# Substitutions at the interface of a nanobody with a bacterial PIN domain protein

The starting design was a nanobody (VHH) modelled against a largely helical surface of a bacterial PIN domain-containing protein. All structures and binding outcomes described here were computational estimates, and none was measured.

Target sequence: MHVLIDTNVVLDVLLNRYPFAHDAITIFKLPESVAYKYISASAVTDIYYIAYRELRDKQKVKDIIIRLLSIIHIADISEEDILFALNSDWNDFEDSVQNAVAESHNFDAIITRNSADFKKSNVNILSPKDFLQFISKN

Starting nanobody: EVQLLESGGGEVQPGGSLRLSCAASGFTFSEANLHWYRQAPGKQREWVSTIRSDGKAMYAESVKGRFTISRDNAKNTLYLQMSSLRAEDTAVYYCARPSDEGLLELVWGQGTLVTVKP

The predicted pose of the binder on its target:
């Protein structure tokens, strides 16, 4: 399966946000034969900002992101994705961009703790827990 | 059981070239994303380059255009071709892969020393 990981799920791991981090860590440890995991290119900027606020060390933040990219992939954002998001009626623009990226890449799901924020999506929306249950059945 | 063994280090003049190798065993090499790091005396270990399982390469700005990372999946070997070497490139070079234990933890090789004479 090819899945887009919501920025907040990545942050749950990086900021040790338990209990949410438990399922997120399990997802990131899945082999690529089971789950091919992506974050949007815009999520990388958010992750950098938040990690820098905690660590105050540019080199450590860059190393963390490089290590993260060794286990997940970046999904690029096109002009078409941005225009699609701008023309949609979403409460959160960042979520609408993630949705546009997932749609344009034909991803199988978006993994988020906050399914209500993605209720307008045409993509399958799964919590980390529900995704792990789905994988264990299949 | 995972083993990473670096070789090819040595002394070189500025502007010279070296090729580092990392022989790997104990995991499915073709599916792994692989790294080169380096550590100069008294400094933090720093990222040099990454090659993904699909062959996509990334480089630190300080080595871009001078270093080339490559992999030979048939030989389970990672390479770093270094050219236009500078005194600042003097370091112990480590090959690394993502750990199965920690999410962002790395498994390290022993390292190979590269010395660029002033």
């Amino acid at each position: 399966m090819h899945v887009l990981i919501d920025t907040n799920v990545v942050l749950d791991v990086l900021l040790n946000r338990y209990p949410f981090a438990h399922d997120a860590i399990t997802i990131f440890k899945l082999p690529e034969s089971v789950a091919y995991k992506y974050i949007s290119a815009s999520a990388v900027t958010d992750i950098y900002y938040i990690a820098y606020r905690e660590l105050r060390d540019k080199q450590k933040v860059k190393d963390i992101i490089i290590r993260l990219l060794s286990i997940i992939h970046i999904a690029d954002i096109s002009e078409e994705d941005i225009l699609f998001a701008l023309n949609s009626d979403w409460n959160d623009f960042e979520d609408s961009v993630q949705n546009a990226v997932a749609e344009s890449h034909n991803f199988d799901a978006i993994i988020t703790r906050n399914s209500a924020d993605f209720k307008k999506s045409n993509v399958n929306i799964l919590s980390p827990k529900d995704f792990l249950q789905f994988i264990s059945k299949n | 059981e995972v083993q990473l063994l670096e070789s090819g280090g040595g002394e070189v003049q500025p502007g010279g070239s070296l090729r580092l190798s990392c022989a790997a065993s104990g995991f499915t090499f073709s599916e792994a994303n692989l790294h080169w790091y380096r550590q100069a005396p008294g400094k933090q270990r720093e990222w040099v380059s990454t090659i993904r399982s699909d062959g996509k390469a990334m480089y630190a700005e300080s080595v871009k255009g001078r270093f080339t990372i490559s992999r030979d999946n048939a030989k389970n070997t990672l390479y770093l071709q270094m050219s236009s070497l500078r005194a600042e490139d003097t370091a112990v070079y480590y090959c690394a892969r993502p750990s199965d234990e920690g999410l962002l933890e790395l498994v390290w090789g022993q390292g190979t020393l590269v010395t660029v004479k002033p």

Residues were numbered sequentially along each chain, without an antibody numbering scheme. In the nanobody's CDR3 loop, Pro98 rested on target Ile71, Leu103 on Val13, Phe28 and Ile71, Leu104 on Arg67 and Leu68, and Leu106 on Arg67. Asn33 of CDR1 hydrogen-bonded to the backbone of target Ser70, and Arg52 of CDR2 to target Leu69, Ile72 and His73. From the framework, Tyr37 reached target Asp63 and Trp47 covered Ile66. Each variant was compared with its parent sequence, the best design at that point.

## P98N

Replacing CDR3 Pro98 with asparagine was expected to enhance affinity, and the substitution was carried forward. Proline had lain against target Ile71, whereas asparagine only grazed Ser70 and Ile71, and binder Met58 gained contact with target Leu69. Removing the rigid ring may have let the nanobody settle differently.

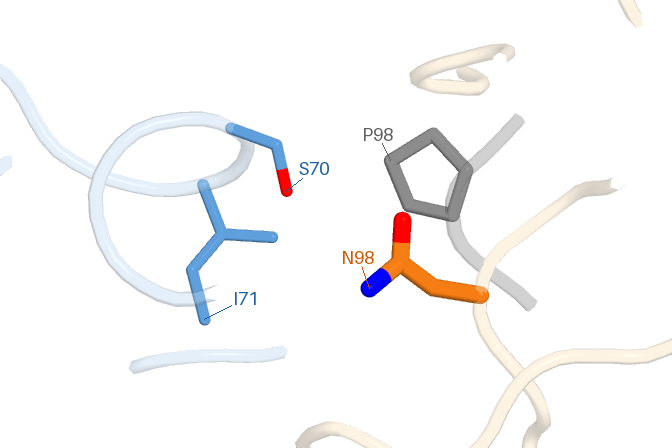
P98N beside target Ser70 and Ile71, with the old side chain gray, the new one orange and target residues blue. Only one of the repeated predictions is pictured each time, with dashes for its possible hydrogen bonds; the discussion ignores those that don't recur across predictions.

## H35R and N98D

Together, H35R in CDR1 and N98D in CDR3 were expected to reduce affinity greatly. Both original residues had lightly touched target Ser70, and the variant could not be placed reliably. New charges may have been hard to accommodate there, although neither substitution was tested alone.

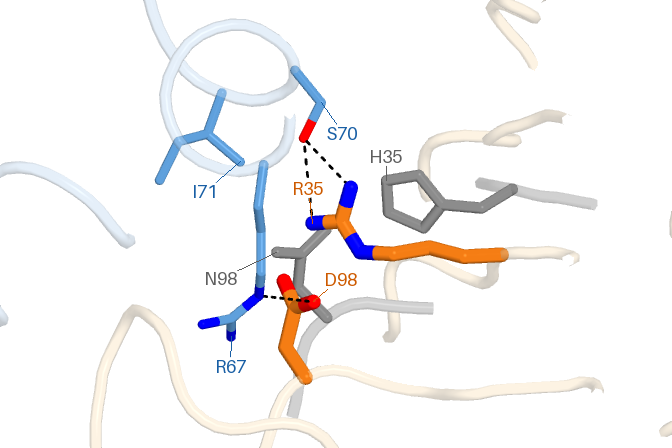
H35R and N98D with target Arg67, Ser70 and Ile71.

## L106D

A large reduction in affinity was predicted for L106D in CDR3. Leucine had leaned on target Arg67, and aspartate gave no dependable binding geometry despite its complementary charge. Nonpolar contact with the arginine's long side chain probably mattered more.

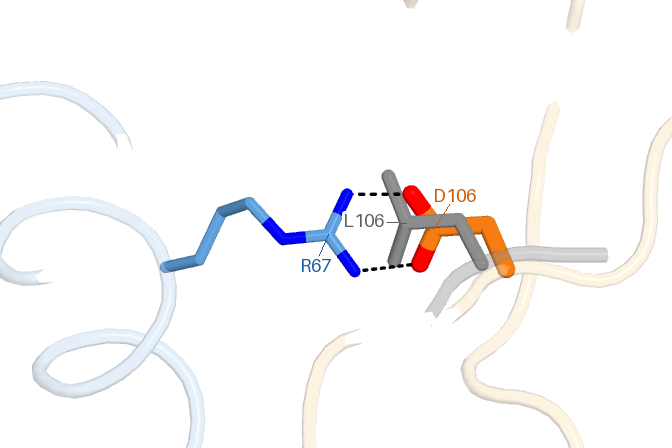
L106D beside target Arg67.

## L104D

The CDR3 substitution L104D was expected to reduce affinity sharply. Leucine had contacted target Arg67 and formed a backbone hydrogen bond to it, but the variant had no well-defined placement. A carboxylate was presumably costly to bury near target Leu68 and Ile71.

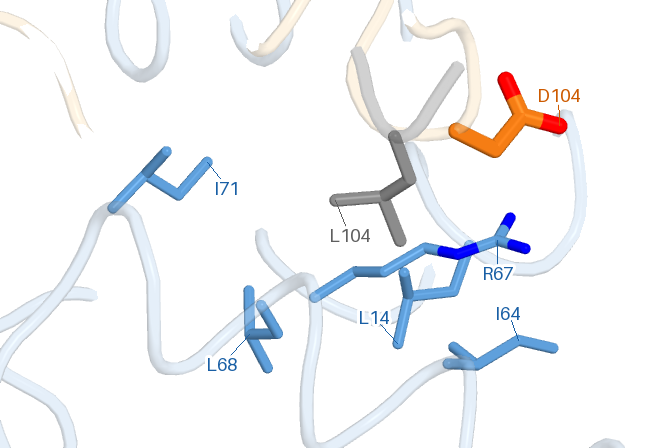
L104D among target Leu14, Ile64, Arg67, Leu68 and Ile71.

## R52N

Exchanging Arg52 of CDR2 for asparagine greatly reduced predicted affinity. Arginine had hydrogen-bonded to target His73 and the backbone of Leu69 and Ile72, and no reliable complex emerged without it. Asparagine was probably too short to span these partners.

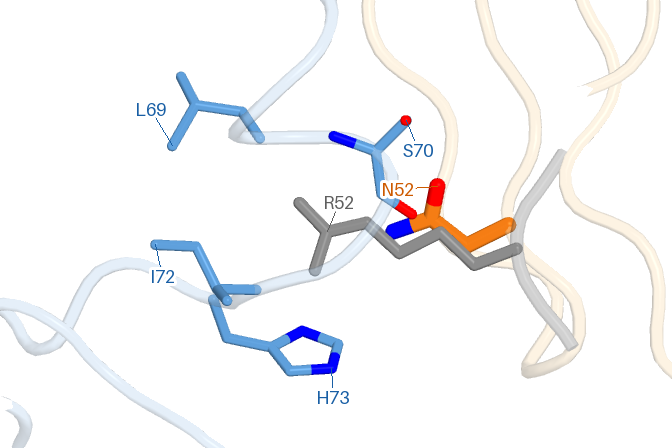
R52N with target Leu69, Ser70, Ile72 and His73.

## L106Q

With L106Q, affinity was expected to fall steeply. The parent's leucine had rested against target Arg67, while the variant's position was uncertain. Because glutamine is neutral, the result suggested that polarity was unfavorable here even without a charge.

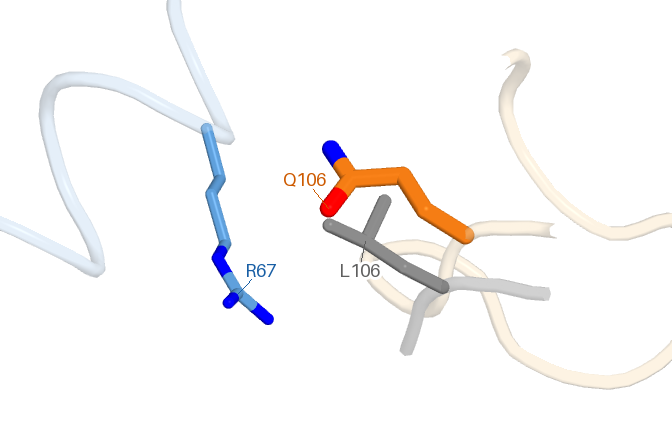
L106Q next to target Arg67.

## D100I

Isoleucine in place of CDR3 Asp100 was expected to reduce affinity. The backbone hydrogen bond to target Lys29 persisted, but binder Leu103 lost contact with target Val13. The effect may therefore have passed through the shape of the loop.

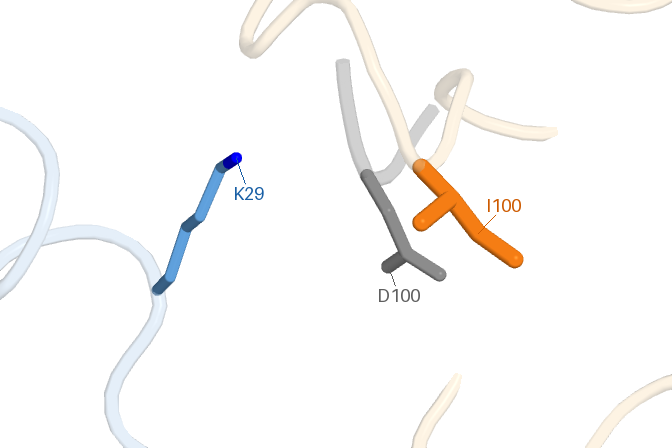
D100I beside target Lys29.

## K56H and L104E

Combining K56H in CDR2 with L104E in CDR3 severely reduced expected affinity. Lys56 had only brushed target His73, whereas Leu104 had engaged target Arg67, and the variant lacked a credible binding mode. The resemblance to L104D pointed to the acidic residue, though K56H could also have contributed.

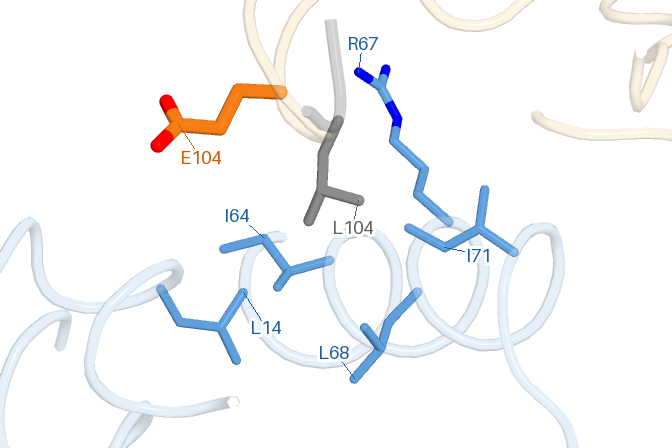
L104E, with the variant laid onto the parent's pose, among target Leu14, Ile64, Arg67, Leu68 and Ile71.

## M58Y

M58Y in CDR2 was expected to reduce affinity. Methionine had fitted against target Leu69, which tyrosine scarcely reached, suggesting that a flexible chain suited this surface better than a ring. Target Glu32 also gained a salt bridge with binder Arg52 and lost a hydrogen bond with binder Ser53.

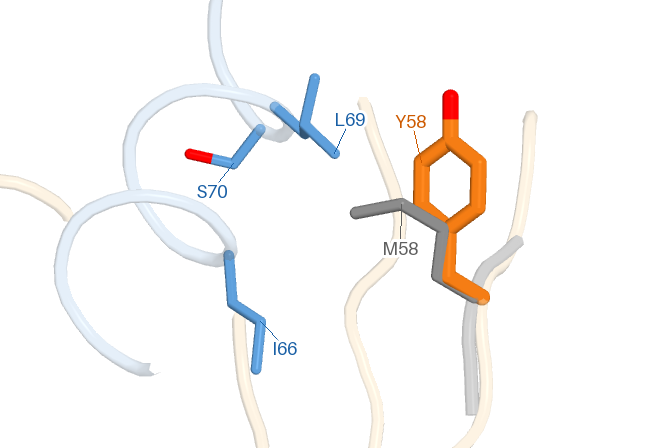
M58Y with target Ile66, Leu69 and Ser70.

## L106W

Predicted affinity declined when Leu106 became tryptophan. The ring preserved contact with target Arg67, but binder Asn33 lost its packing against target Ser70. The penalty was smaller than with aspartate or glutamine, consistent with a preference for a hydrophobic residue of moderate size.

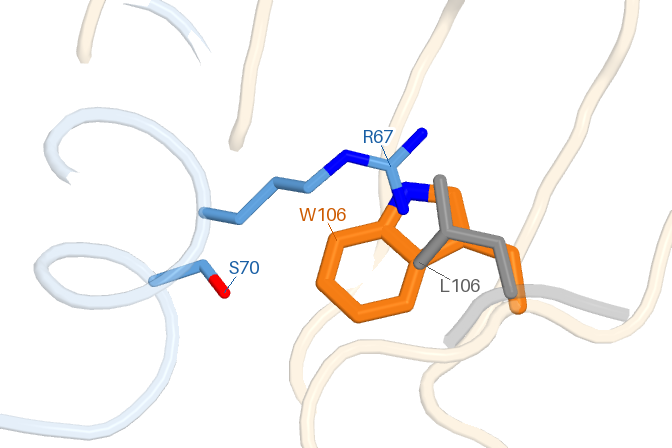
L106W with target Arg67 and Ser70.

## S99E

S99E in CDR3 left expected affinity essentially unchanged and was not retained. Serine had made marginal contact with target Lys29, and glutamate found no lasting partner, as might be expected at a peripheral position. Binder Ser53 lost its hydrogen bond to target Glu32 without evident cost.

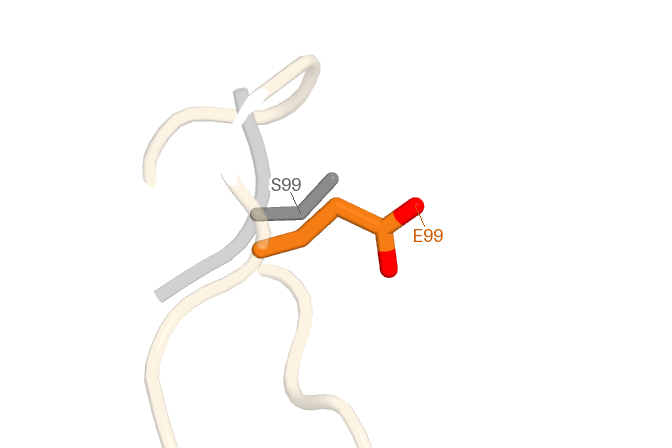
S99E, with no target residue close enough to be drawn.

## T50L and G102E

The pairing of T50L in CDR2 with G102E in CDR3 was expected to enhance affinity, and both joined P98N in the parent sequence. Leucine kept threonine's contact with target Ser70 while offering more nonpolar surface. Position 102 exchanged a faint contact with target Lys29 for one with Asn16.

Elsewhere, binder Tyr37, Asp54 and Leu103 gained contacts with target Asp63, Glu32 and Ile25, respectively. Binder Ser53 lost its bond to target Glu32, and Leu103 parted from target Val13. The benefit may have reflected this broader adjustment and could not be assigned to either substitution.

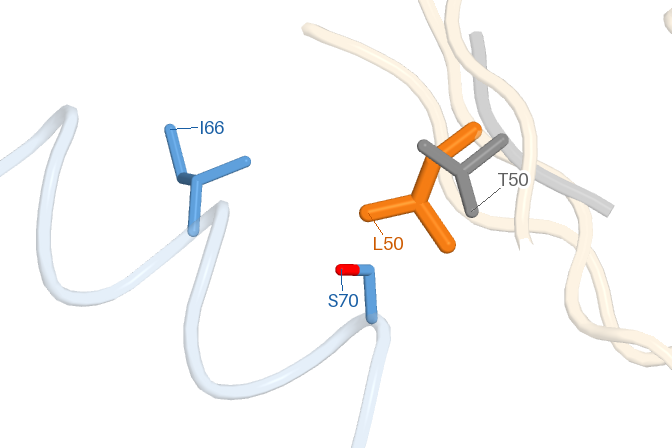
T50L beside target Ile66 and Ser70.

## R52T

Threonine at binder position 52 was expected to reduce affinity greatly. It made no persistent contact, forfeiting arginine's hydrogen bonds to target Leu69, Ile72 and His73, and binder Asp54 separated from target Glu32. As with asparagine, a short polar side chain apparently could not replace arginine's reach and multiple donors.

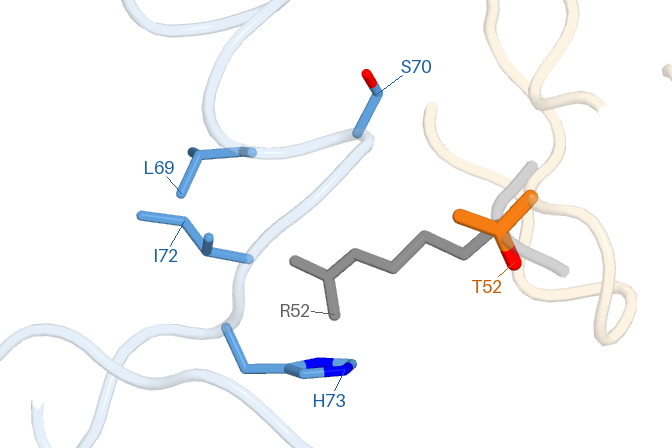
R52T with target Leu69, Ser70, Ile72 and His73.

## N33F and N98L

Introducing N33F and N98L together reduced predicted affinity. In the current parent, both asparagines had hydrogen-bonded to target Ser70. Phenylalanine instead lay against target Glu32, Ser70 and Ile71, and leucine against Ile71.

Binder Ser53 and Glu101 gained hydrogen bonds, but binder Asp54, Leu103 and Leu104 lost contacts with target Glu32, Ile71 and Leu14, respectively. The two hydrophobic replacements may have crowded the CDR3 leucines, although their separate effects were unresolved.

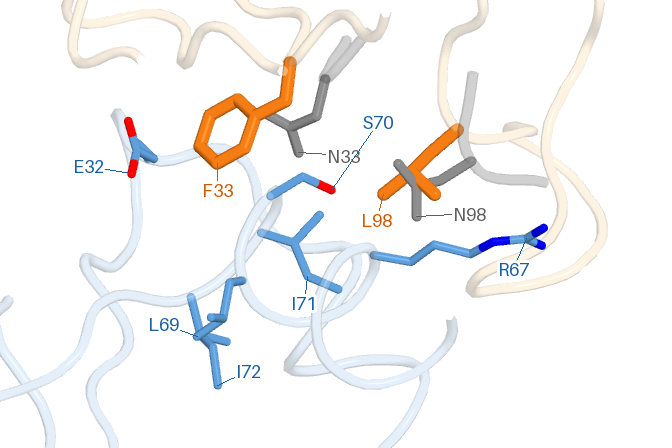
N33F and N98L with target Glu32, Arg67 and Leu69 through Ile72.

## N33P

N33P in CDR1 was expected to enhance affinity and entered the parent sequence. Proline gave up asparagine's hydrogen bond to the backbone of target Ser70 but nestled against both Ser70 and Ile71. Binder Leu50 also reached target Ile66, and binder Ser53 regained its bond to target Glu32. A compact ring seemed to fit well enough to offset the lost bond.

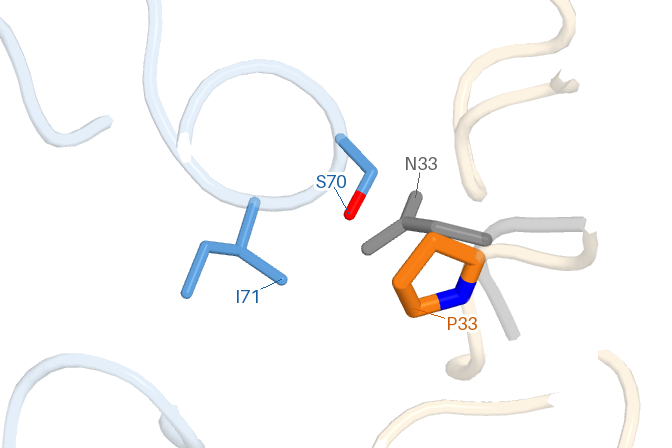
N33P beside target Ser70 and Ile71.

## D100G and L106E

Affinity was expected to drop substantially with D100G and L106E in CDR3. Asp100 had skimmed target Ile25 and Lys29, while glycine formed a backbone hydrogen bond to Lys29. Glu106 stayed against target Arg67, but binder Tyr37 lost its packing with target Asp63 and its hydrogen bonds to Asp63 and Arg67. This matched the other polar replacements of Leu106, though glycine's flexibility may also have mattered.

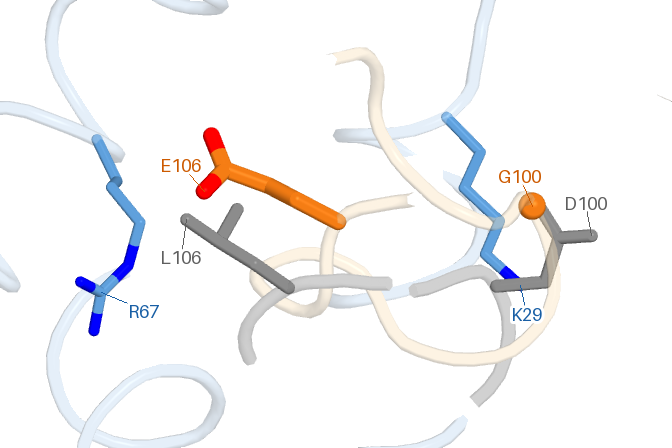
D100G and L106E with target Lys29 and Arg67.

## E105D

Shortening CDR3 Glu105 to aspartate had no appreciable effect on predicted affinity, so the parent sequence was kept. Both residues made only glancing contact with target Arg67, suggesting that the length of this acidic side chain mattered little.

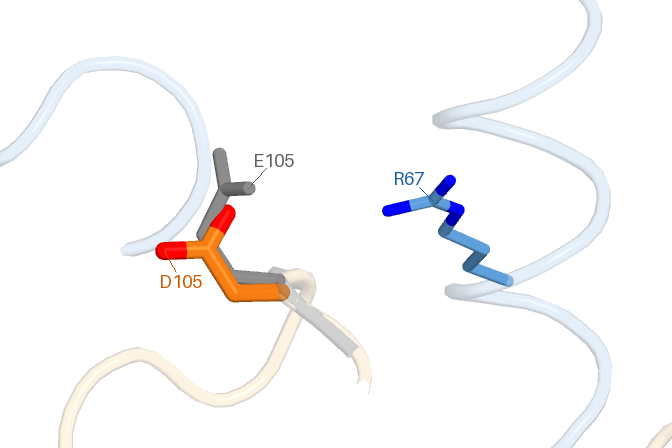
E105D near target Arg67.

## P98N, T50L, G102E and N33P combined

The best design carried these four substitutions and was expected to have much higher affinity than the starting nanobody. Its interface was predicted with moderate confidence.

Final nanobody: EVQLLESGGGEVQPGGSLRLSCAASGFTFSEAPLHWYRQAPGKQREWVSLIRSDGKAMYAESVKGRFTISRDNAKNTLYLQMSSLRAEDTAVYYCARNSDEELLELVWGQGTLVTVKP

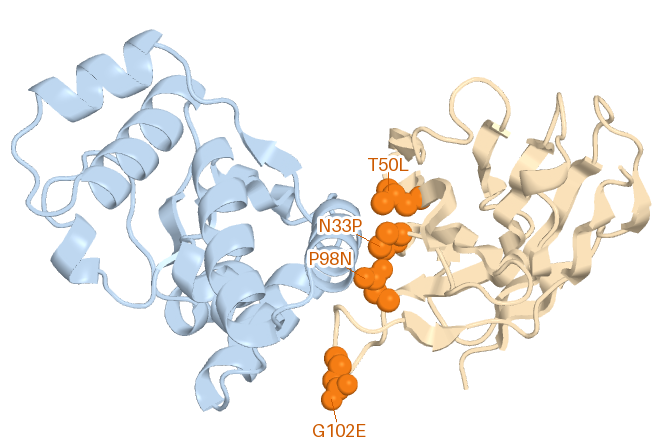
The final complex, with the target pale blue, the binder pale orange and side chains that differ from the start as orange spheres.

The predictions favored a binder that covered the target from Asp63 to His73 with nonpolar side chains and a few well-placed hydrogen bonds. On the binder, the clearest preferences were for arginine at 52, reaching the target backbone and His73, and for leucines at 104 and 106, against target Arg67. Compact proline at 33, neutral asparagine at 98 and flexible methionine at 58 were also favored, while Leu50 and Glu102 were supported only as a pair. Binder Tyr37, Trp47 and Leu103 supplied further contacts but were never varied.

The predictions argued against short side chains at binder position 52, acidic ones at 104, polar ones at 106, and the aromatic replacements tried at 58 and 106. Around target Arg67 in particular, they favored keeping the leucines over introducing an opposite charge.